Biochemist: A single phenylalanine sits among the strands of this site on our target, bacterial holo-[acyl-carrier-protein] synthase.

The target sequence is: MRVIGIGTDIVAVHRIEASLTRHGEGFARRILHPDEWDGFRDSPAPAAFLAKRFAAKEAAAKALGVGIGARMSLQDACVDHDPHGRPLLRLEGRGQETAQALGVKETQISLSDERDYALAFVVMSG

The starting 77-residue minibinder is: GDIDIDIDFSVVFDDDDGNDKEQLREIKKGLKEIEKKLDKLEKKAIKKGRKRLARWARNTKKFLRRQIRQIEDLINQ

In silico complex, binder last:
Amino acid sequence: MRVIGIGTDIVAVHRIEASLTRHGEGFARRILHPDEWDGFRDSPAPAAFLAKRFAAKEAAAKALGVGIGARMSLQDACVDHDPHGRPLLRLEGRGQETAQALGVKETQISLSDERDYALAFVVMSG
Amino acid sequence: GDIDIDIDFSVVFDDDDGNDKEQLREIKKGLKEIEKKLDKLEKKAIKKGRKRLARWARNTKKFLRRQIRQIEDLINQ
Repeated sequence: MRVIGIGTDIVAVHRIEASLTRHGEGFARRILHPDEWDGFRDSPAPAAFLAKRFAAKEAAAKALGVGIGARMSLQDACVDHDPHGRPLLRLEGRGQETAQALGVKETQISLSDERDYALAFVVMSG
Repeated sequence: GDIDIDIDFSVVFDDDDGNDKEQLREIKKGLKEIEKKLDKLEKKAIKKGRKRLARWARNTKKFLRRQIRQIEDLINQ
């Protein structure tokens, strides 16, 4: 097993809230994988929910050595949770293809439950 | 007031030949630097009553220590 990449990201929740206010649901749709939409809609704290997804996905792009764009979109990634509530990161589409081309076999993530900031740390291994 | 969060790190190895020992030491050094920053963040968060942030910092240190141990094992092979 080798380390392929590591990335971190920090997002202020109030900046996400401002973007939601300015741009509405379209902003959320640009960030979220389709499987994340029900969780967003049902969340008592939608800006915090989005901030965590955004931070996780930015950290993942950094771990792959790419920016958000043609090699990996925000919607290519989905944050799931295991039965113990630990976050999992799943890549699909172009993000999955990029990870596979780099030899990624395992992705590990640490993701905050902090109210004011979303913090993410991603390690990708082959 | 606000807690200054200074955690920004990324590294990517594009080469197909795996991690050599010098790369592994570089990764370990970077992870240890982040661990120090998380320790400071945890202490500040506790002082300011930010319990969720303190817990996140503590749990992320545990995550990083696990990664550091795996790197150390590879270096010692």

Structural biologist: That is target F121. The binder lays two helices over that sheet and pairs a strand with its edge. All structures here are predicted, and every effect reflects a computed assessment of the interface, not a measurement.

Biochemist: The first trial is A57→V, in the binder's second helix, where alanine has no stable target contact. Is it beneficial?

Structural biologist: No, it is predicted to be inconsequential. Valine makes no lasting contact either, and the starting design remains the incumbent, our best so far.

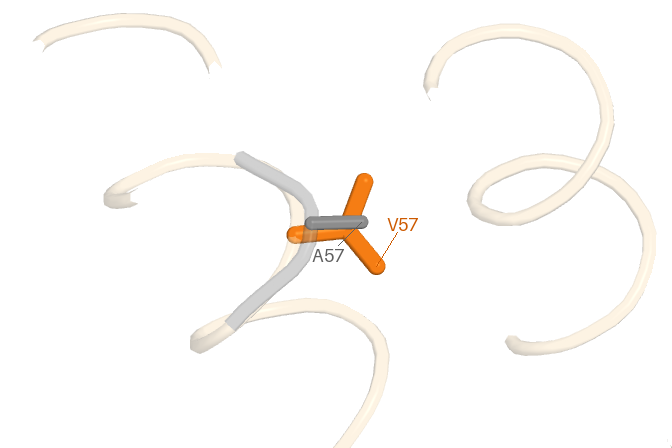
Binder edit A57→V, with no target residue near enough to draw; close-ups show old side chains gray, new ones orange and target residues blue. Dashes in these pictures mark polar contacts in a single prediction; the text goes by what most predictions agree on, which may be fewer bonds.

Biochemist: Binder R66, on the same helix, grazes target Q108. True or false: R66→I boosts affinity.

Structural biologist: False; predicted affinity stays level. Isoleucine finds no steady partner, so that glancing contact probably matters little.

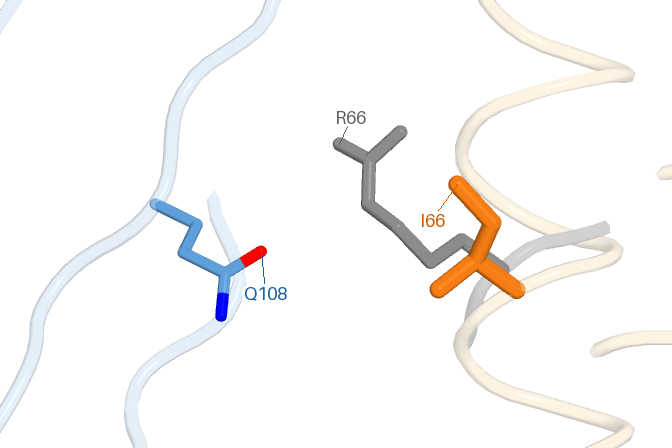
Binder edit R66→I beside target Q108.

Biochemist: Binder W56, also on that helix, rests against target S112 and L119. Would W56→T outperform the incumbent?

Structural biologist: No, the two are predicted to tie, so the incumbent stays. The binder shifts, with threonine hydrogen-bonding to target E114 and touching Y117, while binder R52 gains a salt bridge to target D116. These contacts may offset the lost ring.

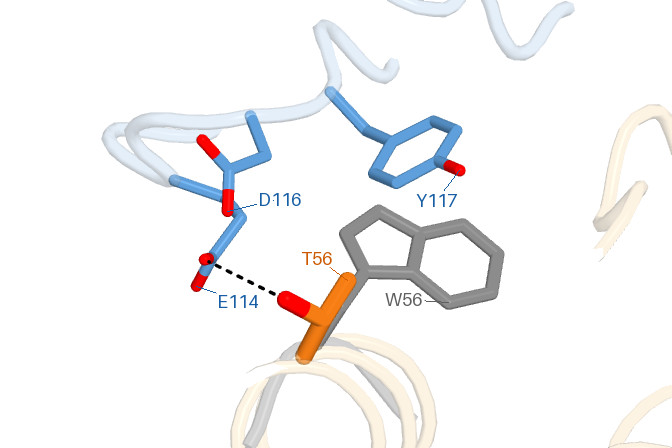
Binder edit W56→T with target E114, D116 and Y117.

Biochemist: Further along, binder L64 leans on target F121. Would you keep L64→V or drop it?

Structural biologist: Keep it; predicted binding improves. Valine still meets F121, and binder F63 now reaches target I109. Perhaps the shorter side chain lets the helix settle better against the sheet.

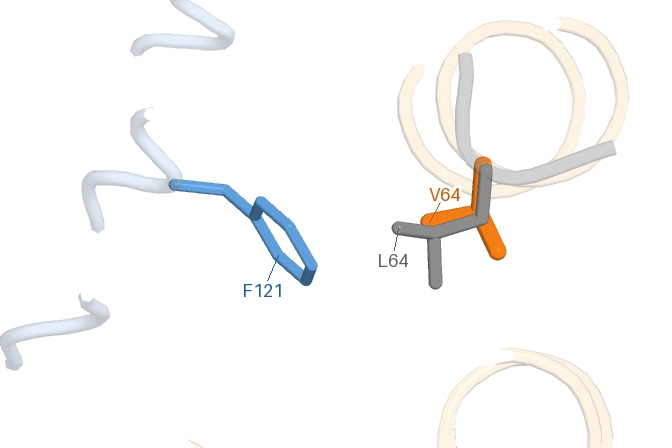
Binder edit L64→V beside target F121.

Biochemist: That neighbouring F63 covers target Q108, I109, S110, F121 and V123. Can F63→M be regarded as beneficial?

Structural biologist: Yes, it is predicted to help, and it joins the incumbent. Methionine touches the same residues, but its flexible chain may fit them better than a rigid ring.

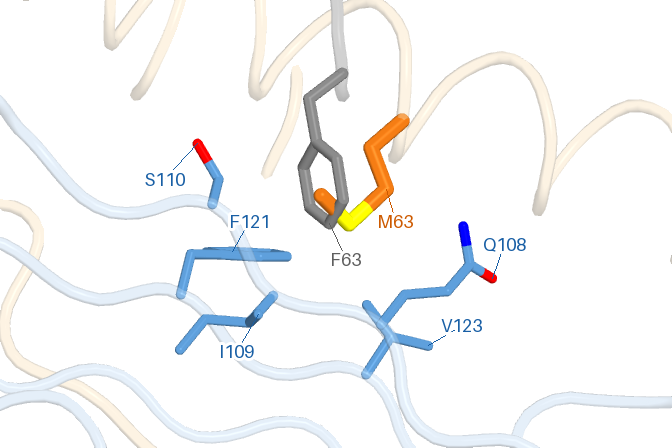
Binder edit F63→M with target Q108, I109, S110, F121 and V123.

Biochemist: Binder W56 now hydrogen-bonds to target S110 and lies against L111, S112 and L119 through F121. True or false: W56→L raises affinity.

Structural biologist: False; predicted affinity falls sharply. The variant cannot be placed reliably, so its contacts are unknown. Leucine lacks both the broad ring and its hydrogen-bond donor, and apparently cannot compensate as threonine does in the earlier design.

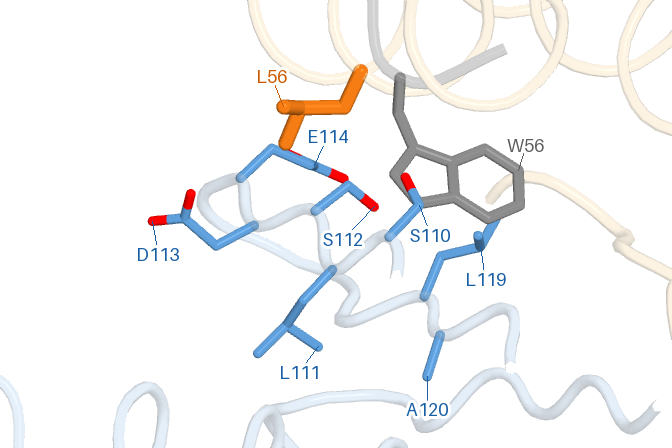
Binder edit W56→L with target S110 through E114, L119 and A120.

Biochemist: Binder I5, in a loop, nestles against target I10, Y117 and L119. True or false: I5→T beats the incumbent.

Structural biologist: False, it is expected to underperform. Threonine has no stable hold on that hydrophobic patch, probably because it is smaller and more polar.

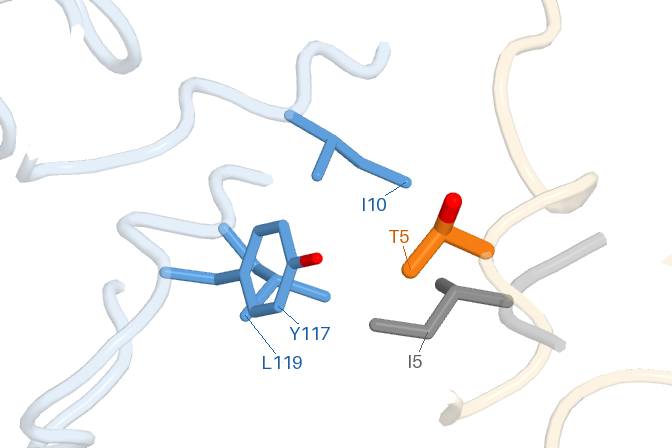
Binder edit I5→T with target I10, Y117 and L119.

Biochemist: One trial combines V12→K, N19→M and M63→Y. Binder strand residue V12 skims target I4, G5 and K62 through G65, binder loop residue N19 brushes target R2, and binder M63 covers the patch around target F121. Keep or drop?

Structural biologist: Drop it; predicted binding suffers badly, and no dependable arrangement emerges. Tyrosine might crowd the sheet, or lysine might repel target K62, but no single edit can be blamed.

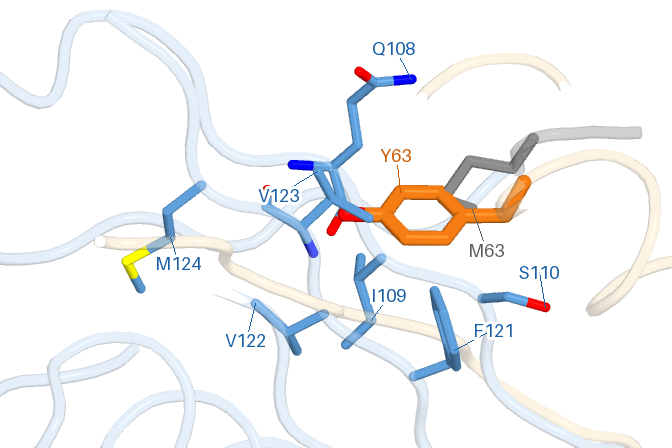
Binder edit M63→Y with target Q108 through S110 and F121 through M124.

Biochemist: Another combines Q67→N, Q70→L and L74→E in the second helix. Binder Q67 touches target V3 and V123 and hydrogen-bonds to Q108; binder Q70 grazes target M1; binder L74 rests on target R2. Is the set beneficial?

Structural biologist: Yes, the predicted gain is large, and all three carry forward. N67 retains target V3 and Q108, L70 has no steady partner, and E74 forms a salt bridge with target R2. That charge pairing plausibly helps, though this trial cannot apportion credit.

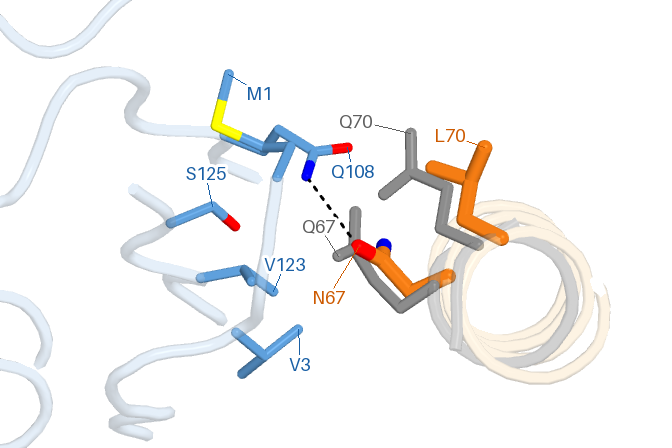
Binder edits Q67→N and Q70→L with target M1, V3, Q108, V123 and S125.

Biochemist: So binder N67 touches target V3 and hydrogen-bonds to Q108. True or false: the reversal N67→Q boosts affinity.

Structural biologist: False; computed affinity goes down, so asparagine itself helps in this background. Glutamine keeps both partners, leaving the local contacts no guide to why.

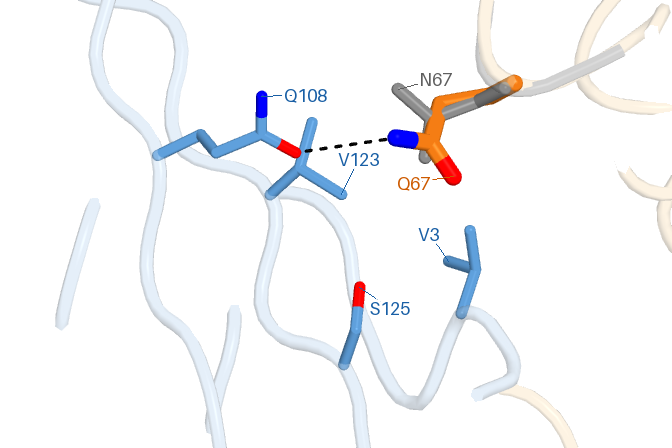
Binder edit N67→Q with target V3, Q108, V123 and S125.

Biochemist: In the binder's first helix, I34 contacts target I6 and F121. Would I34→S outperform the incumbent?

Structural biologist: No, it is predicted to underperform. Serine keeps F121 but loses I6, and a small polar group probably covers this greasy surface poorly.

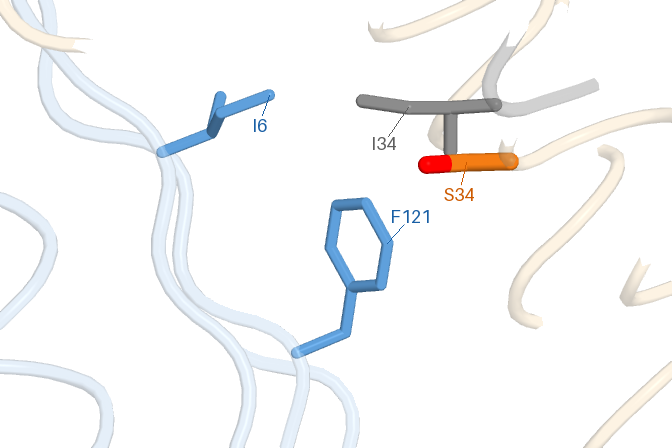
Binder edit I34→S with target I6 and F121.

Biochemist: And I34→L, replacing that same isoleucine against target I6 and F121: keep or drop?

Structural biologist: Keep it; modelled binding improves, giving a new incumbent. Leucine also keeps only F121, so losing I6 cannot alone explain serine's result. Hydrophobic bulk and shape beside F121 seem more important.

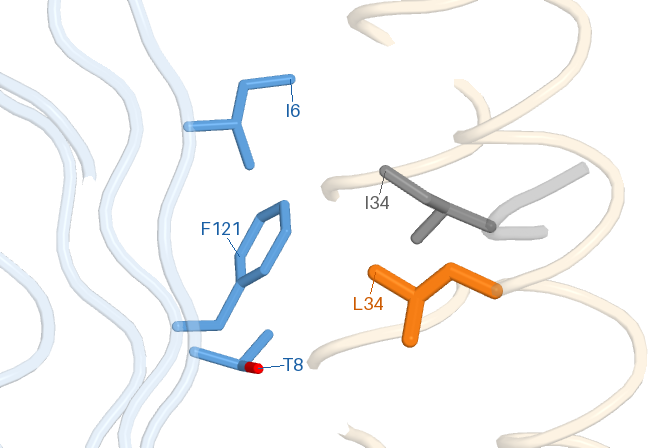
Binder edit I34→L with target I6, T8 and F121.

Biochemist: Binder W56 still hydrogen-bonds to target S110 and spans L111, S112, L119 and A120. Is W56→S beneficial?

Structural biologist: No, it is predicted to be highly detrimental. Serine touches only S112, and binder I5 loses its hydrophobic patch. Threonine's earlier tie may therefore depend on its shifted pose and different background.

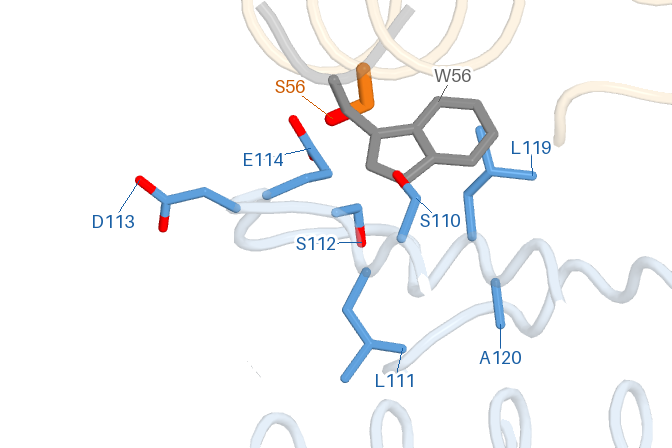
Binder edit W56→S with target S110 through E114, L119 and A120.

Biochemist: Binder loop residue R50 forms salt bridges with target E114 and D116, though it lies near target R115. True or false: R50→Y increases affinity.

Structural biologist: False; expected affinity drops. Tyrosine only brushes the two acids, suggesting that the salt bridges outweigh any repulsion from R115.

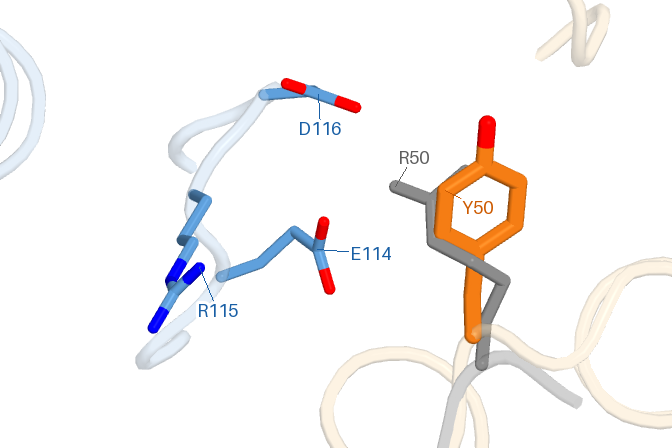
Binder edit R50→Y with target E114, R115 and D116.

Biochemist: Binder L53, in the second helix, sits against target E114 and L119. True or false: L53→F outperforms the incumbent.

Structural biologist: False, it falls far behind in the predictions. Phenylalanine keeps both partners, but binder W56 loses its contact with target A120 and its hydrogen bond to the S110 backbone. The added bulk may displace the tryptophan.

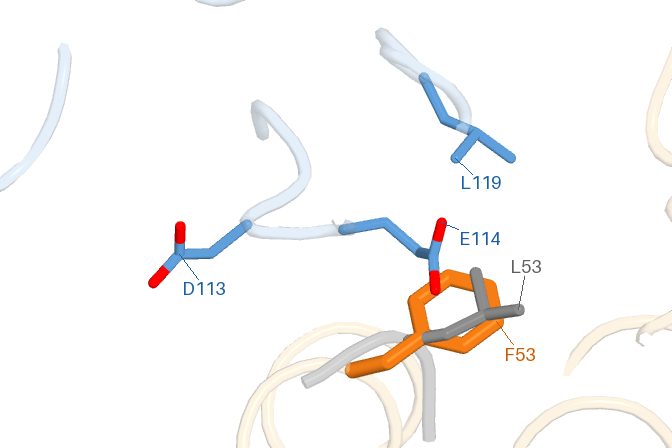
Binder edit L53→F with target D113, E114 and L119.

Biochemist: Back at binder I5, lying on target I10, Y117 and L119, would you keep I5→S?

Structural biologist: Drop it; predicted binding suffers greatly. Like threonine, serine loses the patch, which supports a need for a sizeable nonpolar side chain.

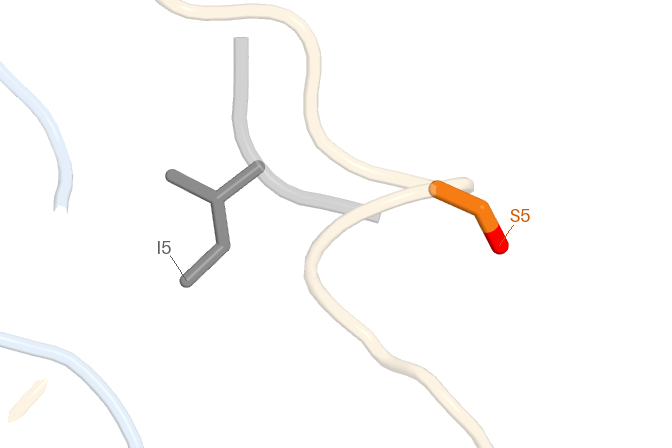
Binder edit I5→S, with no target residue near enough to draw.

Biochemist: On the binder's strand, F9 touches target I6 and hydrogen-bonds through its backbone to target T8. Is F9→L beneficial?

Structural biologist: No, it is computed to be detrimental. Leucine preserves those contacts, so they do not explain it, although binder W56 again loses its bond to the target S110 backbone.

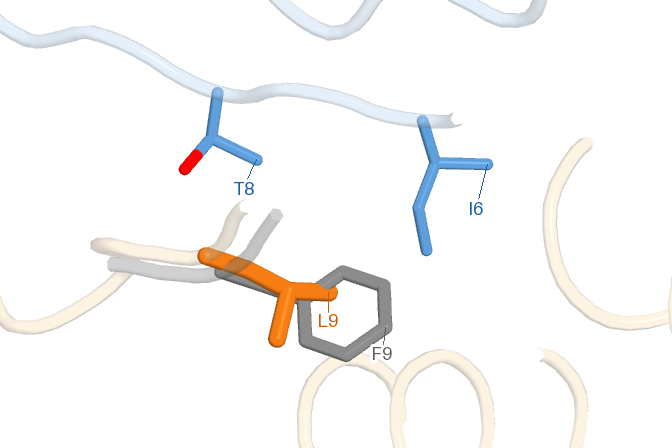
Binder edit F9→L with target I6 and T8.

Biochemist: Which design ranks best overall?

Structural biologist: The one carrying I34→L, F63→M, L64→V, Q67→N, Q70→L and L74→E. It is predicted to bind far better than the start, with a confidently modelled interface.

Its sequence is: GDIDIDIDFSVVFDDDDGNDKEQLREIKKGLKELEKKLDKLEKKAIKKGRKRLARWARNTKKMVRRNIRLIEDEINQ

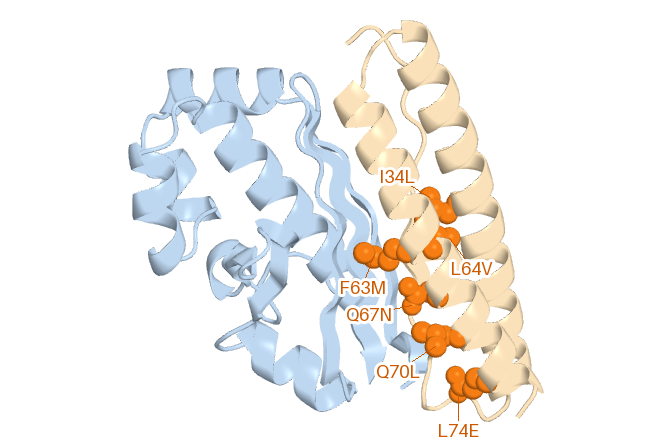
The whole final complex, with the target pale blue, the binder pale orange and side chains that differ from the start as orange spheres.

Biochemist: What does this target want from a binder?

Structural biologist: The predictions favor a binder whose backbone at positions 9, 11 and 13 pairs with target T8, I6 and I4, with phenylalanine preferred over leucine at 9. Around target F121 they favor nonaromatic hydrophobic side chains, namely binder L34, M63 and V64. Binder I5 should cover target I10, Y117 and L119, while binder W56 supplies broad packing and hydrogen bonds to target S110.

At the edges, they favor asparagine over glutamine at binder position 67, and complementary charges: binder R50 against target E114 and D116 and, less certainly, binder E74 against target R2. They argue against small polar residues at binder positions 5 and 34, leucine or serine at 56, a bulky ring at 53, and giving up the positive charge at 50.